Interviewer: The target is a Roadblock/LAMTOR2 domain-containing protein from an unclassified Rhizobacter: MKSEPVARRLNDLMDQPGITGCALVDTDTGLIWLSSGQVPDDRIWEAAVSYWRLHRRQHAEFAGLGPLGAAVMYHERGVLAVLPCCSDPDILMVSLGEHRGVDWLAWQKRVREFGRFVQLHGRS

The starting minibinder has 66 residues: MEDEDTETIVVIVVVTLREGGRRRLVEVTVPFPIPRDADDEAWAEVWRGADDVGYRILDAAEEANR

In silico complex, binder last:
Amino acid sequence: MKSEPVARRLNDLMDQPGITGCALVDTDTGLIWLSSGQVPDDRIWEAAVSYWRLHRRQHAEFAGLGPLGAAVMYHERGVLAVLPCCSDPDILMVSLGEHRGVDWLAWQKRVREFGRFVQLHGRS
Amino acid sequence: MEDEDTETIVVIVVVTLREGGRRRLVEVTVPFPIPRDADDEAWAEVWRGADDVGYRILDAAEEANR
């Protein structure tokens, strides 16, 4: 998969009102594959991703709780949302948005659609 | 019709607060019932619920610090 088409489409997602930055993160390693817009505070960014990974592992061990659908951090300066993007490869979308300024449902749908694009173009 | 076709999705809501120059985290793990064939309306309720939890905690903390 060439990264240019993925990066271009990632930049296009930034047209969403209220979204100020986003990144694709490898769920297993925490590595940032690509990002667009503003980068979140390093500590909050890394904490949210690490917390997602730890909580997902514990949640799977307690199978009766259901799958983890999102992790959302409400920060004094904005909202940081961690969403599943695609499952093979296992990729998270980490997004920074303005308080009360993002239609998170619409964003989630765009992230899922983008995840299908990544899957199709990531299978070299 | 019964709710046999509902599942549970978990949303982790984390609120970061600043109290006296220190950062504190409040974490709430919220299970939401969701239909197995959930569409926009069901997901909208999940997001509304997550926002309610997050902003209620954030607003309460701001009020306590005034």

Where do they meet?

Designer: The binder's first strand pairs with the target strand around Ala70 to Tyr74, while its helix lays Trp47 against target Val72, Leu83, Trp104 and Leu105. All structures and binding outcomes here are computed, not measured.

Interviewer: Binder Ile12 touches target Tyr51, His55, Leu68 and Ala71, and binder Asp59 salt-bridges target Arg100. True or false: I12D+D59N would outperform the start.

Designer: False, it is predicted to underperform badly, with no reliable pose. Burying a charge at position 12 may be costly, but the mutations aren't separated.

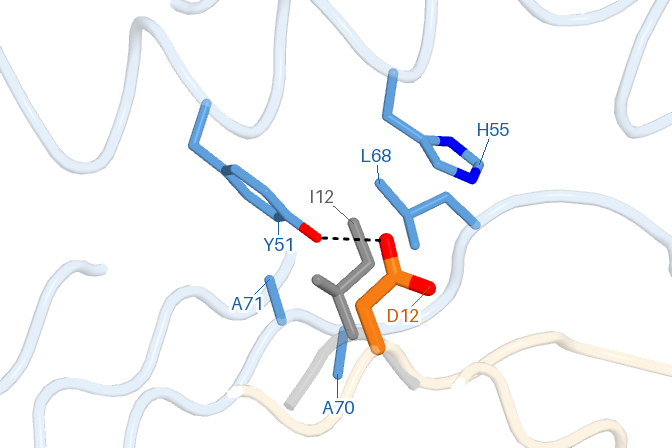
I12D beside target Tyr51, His55 and Leu68, with the old side chain gray, the new orange and target residues blue. In every panel, a dashed line is a polar contact in that particular model; only those that persist from model to model count as bonds in the text.

Interviewer: Binder Val10 rests against target His59, Leu65, Gly66 and Leu68. Tell me what V10I does to affinity.

Designer: It leaves predicted affinity about unchanged. Isoleucine keeps the backbone pairing and adds contact with target Pro67, apparently worth little.

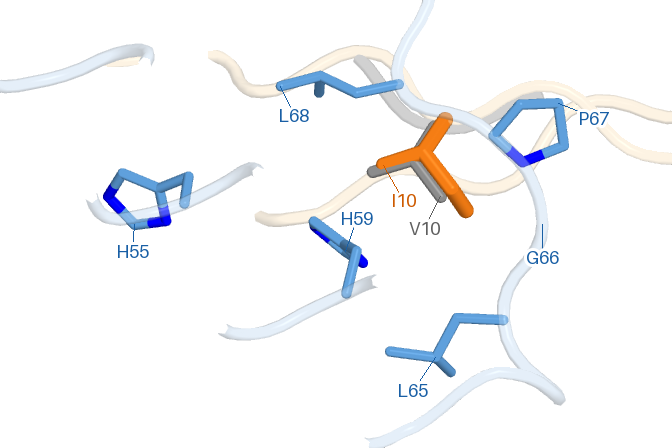
V10I among target His59, Leu65, Pro67 and Leu68.

Interviewer: Besides Ile12's contacts, binder Val13, Thr16 and Tyr55 all meet target Tyr74. How would you characterise the impact of I12V+V13I+T16E+Y55R on the bound state?

Designer: The modelled bound state is destabilised, and the pose shifts. Binder Glu16 loses the backbone bond to target Tyr74, and binder Arg55 approaches target Arg100, where like charges may repel.

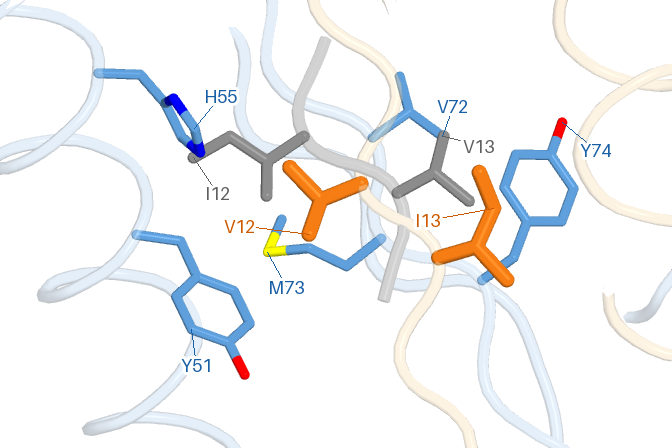
I12V+V13I near target His55, Met73 and Tyr74, with the old binder laid onto the new pose.

Interviewer: True or false: I12K alone, replacing the isoleucine beside target His55 and Leu68, would outperform the start.

Designer: False, it is expected to underperform. Lysine keeps the backbone bonds but loses those neighbours, suggesting this patch prefers a branched, nonpolar side chain.

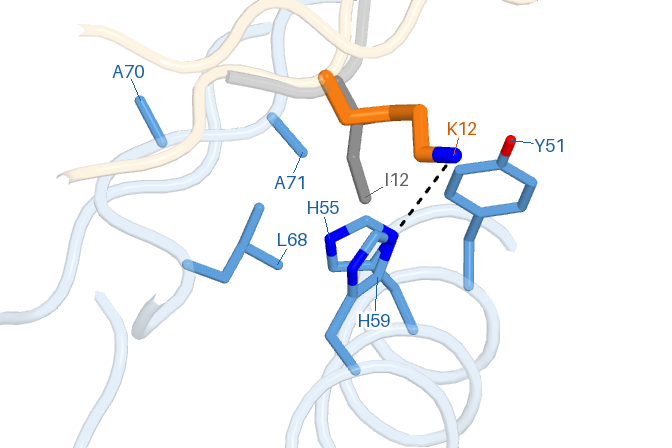
I12K beside target Tyr51, His55, Leu68 and Ala71.

Interviewer: Binder Val13 leans on target Tyr74. What does V13T do to affinity?

Designer: It raises predicted affinity and becomes the working design. Threonine still touches target Tyr74, but the strand slides along by two residues, so binder Ile12 now pairs with target Val72 and Tyr74. Binder Glu7 gains a salt bridge to target Arg112. The benefit may come from this new register.

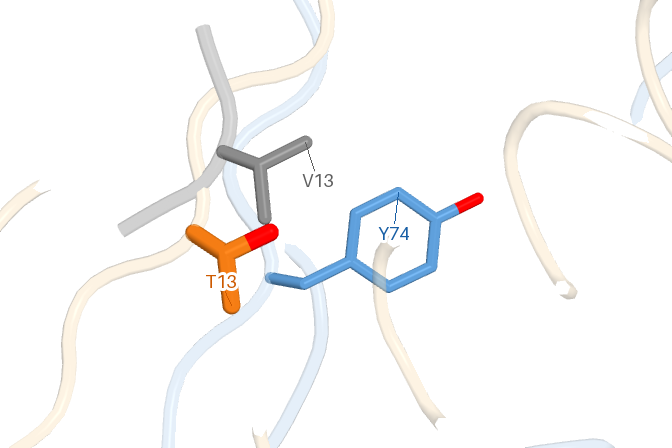
V13T at target Tyr74, with the old binder laid onto the new pose.

Interviewer: Binder Glu27 hydrogen-bonds to target Tyr51, and binder Trp47 spans target Val72, Leu83 and Trp104. How does E27F+W47I affect the bound state?

Designer: It is greatly destabilised in the prediction. Binder Phe27 finds no lasting partner, and binder Ile47 loses target Val72, Leu83 and the hydrogen bond to Gln108. Isoleucine is probably too small to replace the indole, though both mutations could contribute.

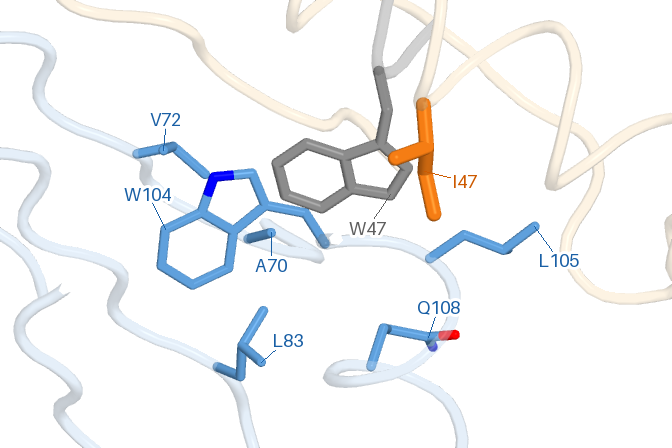
W47I among target Val72, Leu83, Trp104 and Gln108.

Interviewer: Binder Ile9 touches target Gly69 and Ala70, while binder Ile12 now meets target Tyr51, His55 and Met73. True or false: I9T+I12V would outperform the working design.

Designer: False, predicted binding is far weaker. Binder Thr9 gains hydrogen bonds to the target backbone, but Val12 trades isoleucine's neighbours for target Tyr74 and loses its strand pairing, which may outweigh that gain.

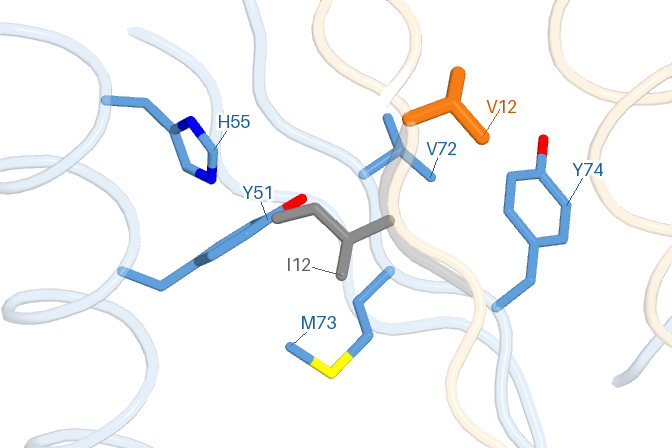
I12V near target Tyr51, Met73 and Tyr74.

Interviewer: Binder Glu4 grazes the target loop around Gly64, and binder Val11, Val14 and Leu58 all contact target Tyr74. Tell me what E4L+V11F+V14N+L58D does to affinity.

Designer: It sharply lowers predicted affinity, and no dependable pose emerges. Crowding or added charge around target Tyr74 is plausible, but no single mutation can be blamed.

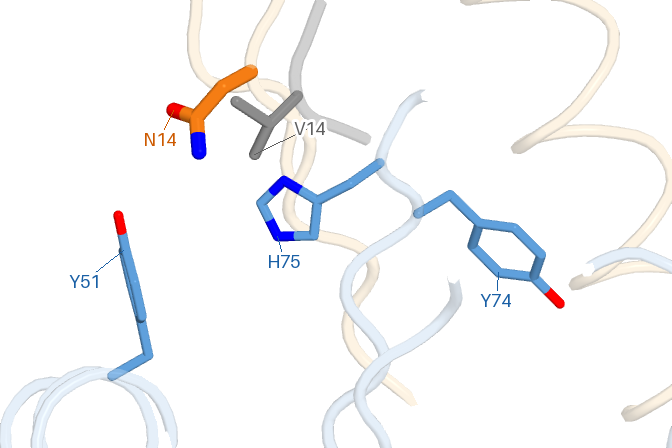
V14N near target Tyr51, Tyr74 and His75.

Interviewer: How would you characterise V11L alone, at that contact with target Tyr74?

Designer: The modelled bound state is strongly destabilised. Leucine still touches the tyrosine, but binder Asp51 loses its backbone hydrogen bond to it. Perhaps space is tight, though the contacts hardly explain so large a drop.

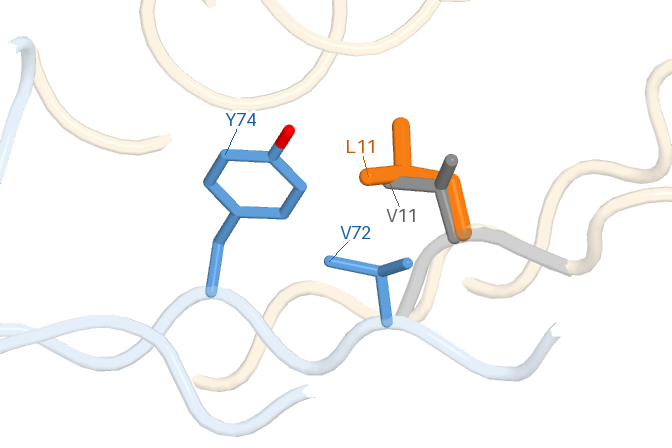
V11L beside target Val72 and Tyr74.

Interviewer: Binder Val10 now touches target His55 and Leu68, while binder Pro31, on the second strand, has no steady partner. True or false: V10L+P31F would outperform the working design.

Designer: True, it is predicted to, and both mutations carry forward. Binder Leu10 keeps the backbone pairing and meets target Ala71, while binder Phe31 brushes target His55. Fuller nonpolar coverage may help, from either mutation.

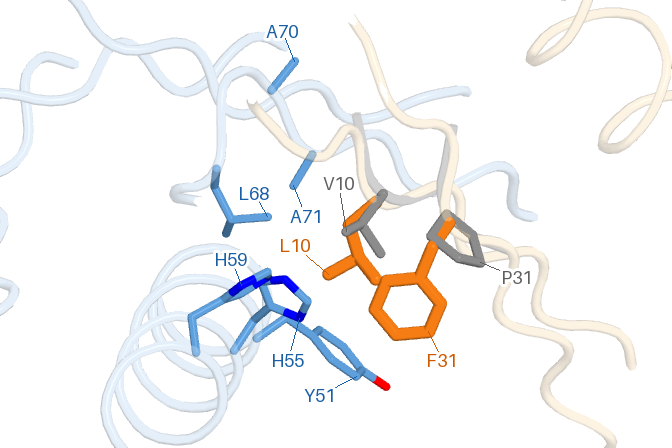
V10L+P31F near target His55, Leu68 and Ala71.

Interviewer: Binder Thr6 skims target Gly66 and Pro67. What does T6R do to affinity?

Designer: Computed affinity stays about the same. Arginine hydrogen-bonds to the backbone of target Gly64, perhaps too exposed a bond to matter.

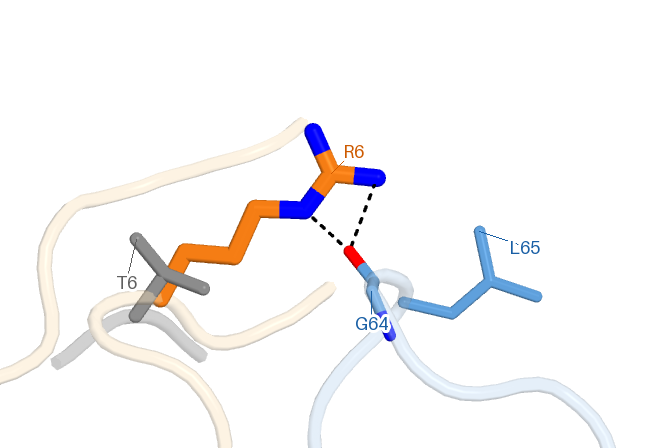
T6R beside target Gly64 and Leu65.

Interviewer: Binder Glu7 touches target Pro67, binder Ile12 meets target Tyr51 and Met73, and binder Val11 and Ala50 contact target Tyr74. How does E7D+V11I+I12K+A50H affect the bound state?

Designer: It is heavily destabilised in the model. Binder His50 hydrogen-bonds to target Tyr74, but binder Asp7 and Ile11 disengage and Lys12 loses its backbone pairing. A loosened strand is the likely cost.

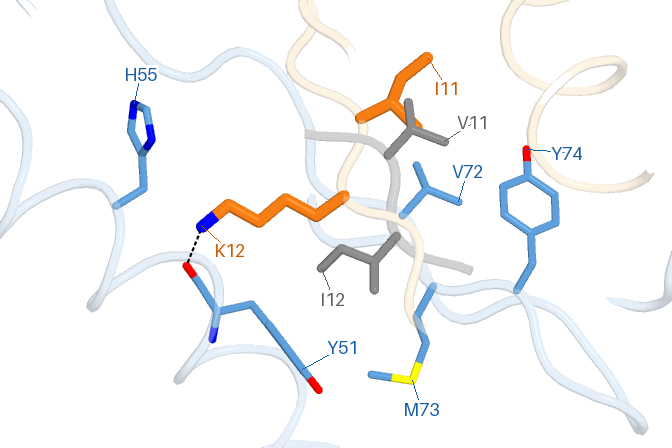
I12K+V11I near target Tyr51, Val72, Met73 and Tyr74.

Interviewer: Binder Leu58, on the helix, lies against target His75, Glu76 and His99. True or false: L58I would outperform the working design.

Designer: False, the two are predicted to tie. Isoleucine keeps those neighbours and adds target Tyr74, so either shape seems to fit.

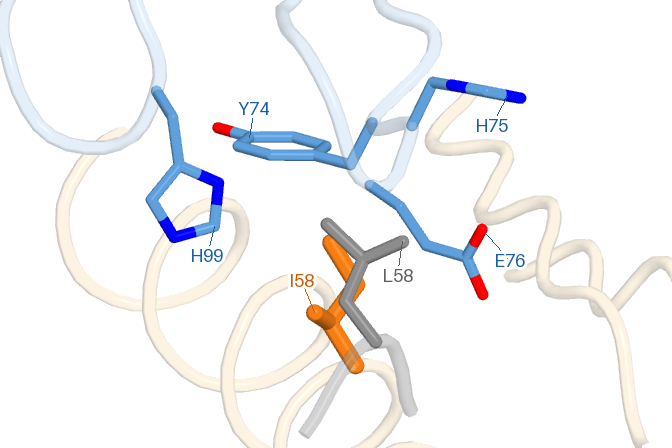
L58I among target Tyr74, His75, Glu76 and His99.

Interviewer: Binder Leu10, Glu27 and Asp59 contact target Ala71, Tyr51 and Arg100 respectively, and binder Ala44 grazes target Leu105. Tell me what L10H+E27R+A44L+D59N does to affinity.

Designer: It leaves expected affinity essentially unchanged. Binder His10 hydrogen-bonds to target Tyr51 and binder Leu44 settles against target Leu105, while binder Arg27 and Asn59 lose their partners. Gains and losses may cancel.

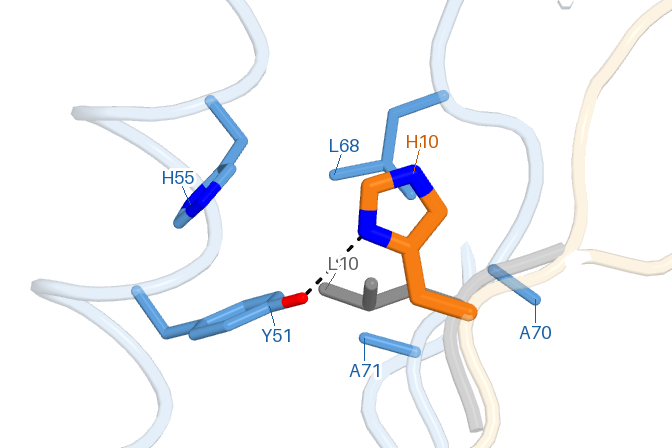
L10H beside target Tyr51, His55, Leu68 and Ala71.

Interviewer: Binder Glu7, Ile9 and Val14 line the target from Pro67 to His75, and binder Ala44 just reaches target Leu105. How would you characterise E7L+I9V+V14T+A44Q?

Designer: The modelled bound state is stabilised, making this the working design. The strand largely keeps its partners, binder Gln44 rests on target Leu105, and binder Thr8 gains a hydrogen bond to target Gly66's backbone. Leucine may suit the target's nonpolar Pro67 better than glutamate, but no mutation is isolated.

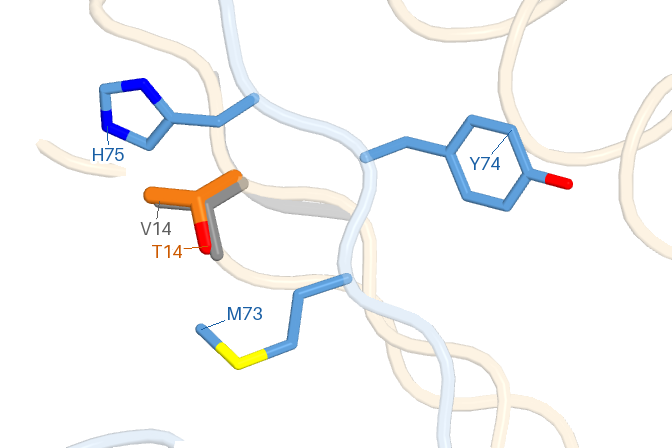
V14T beside target Met73, Tyr74 and His75.

Interviewer: Binder Asp3 and Thr8 touch the target loop around Pro67, binder Thr14 meets target His75, and binder Glu27 bonds to target Tyr51. True or false: D3N+T8S+T14Y+E27I would outperform the working design.

Designer: False, the prediction is a tie. Binder Asn3 and Ile27 lose contact, and Ser8 hydrogen-bonds to the loop without threonine's nonpolar contacts. Binder Tyr14 reaches target Met73, possibly compensating.

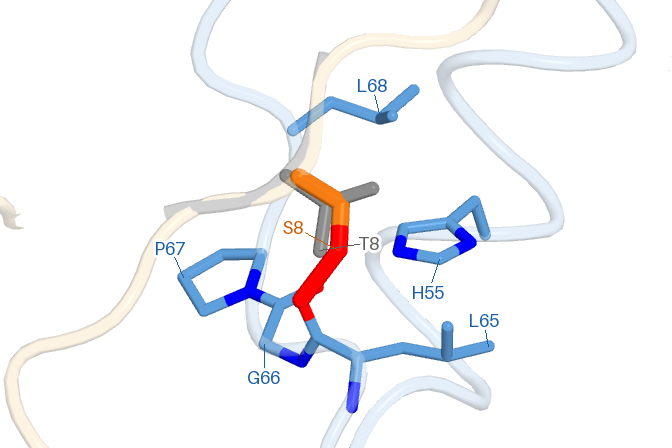
T8S beside target Leu65, Gly66, Pro67 and Leu68.

Interviewer: Binder Asp51 hydrogen-bonds to target Tyr74 through both side chain and backbone. What does D51A do to affinity?

Designer: Predicted affinity hardly moves, so Asp51 stays. Alanine retains the backbone bond, suggesting the carboxylate is dispensable.

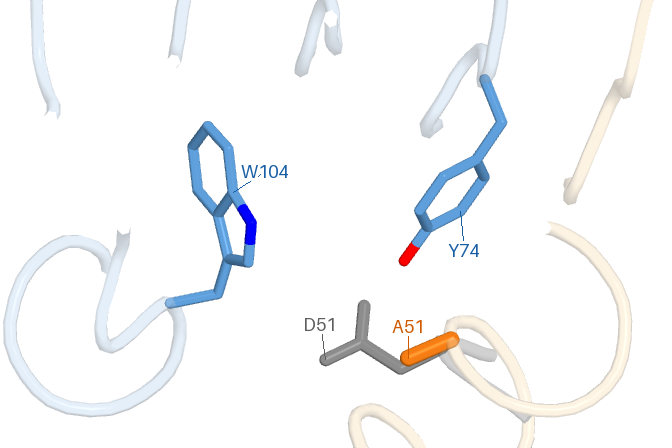
D51A near target Tyr74 and Trp104.

Interviewer: Which design comes out best?

Designer: The one carrying E7L+I9V+V10L+V13T+V14T+P31F+A44Q, predicted to bind far better than the start, with a confidently modelled interface: MEDEDTLTVLVITTVTLREGGRRRLVEVTVFFPIPRDADDEAWQEVWRGADDVGYRILDAAEEANR

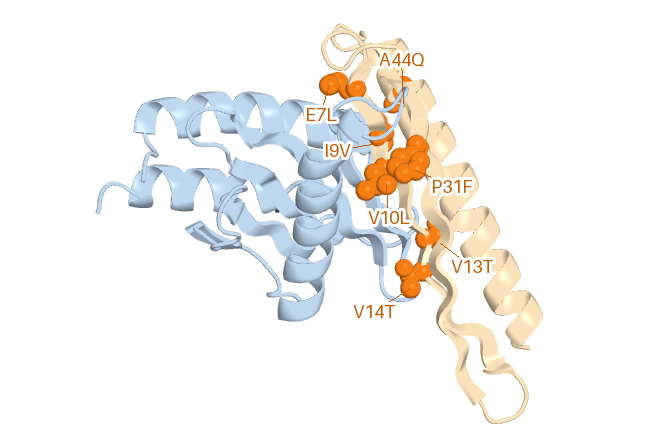
The final complex, with the target pale blue, the binder pale orange and side chains that differ from the start as orange spheres.

Interviewer: What does this target want from a binder?

Designer: The predictions favor a strand whose positions 8, 10, 12 and 14 pair with the target backbone from Pro67 to Tyr74. On the binder, they favor threonine at 13, compact valine at 11 against target Val72 and Tyr74, and isoleucine at 12 against target Tyr51 and Met73. On the helix, they support keeping a large aromatic, Trp47, by target Leu83 and Trp104, although that evidence comes from a paired mutation.

Binder positions 6, 10 and 51 look tolerant, and 58 accepts leucine or isoleucine. The predictions argue against enlarging position 11 or charging position 12 and, less certainly, against shrinking 12 or 47 or placing a positive charge beside target Arg100.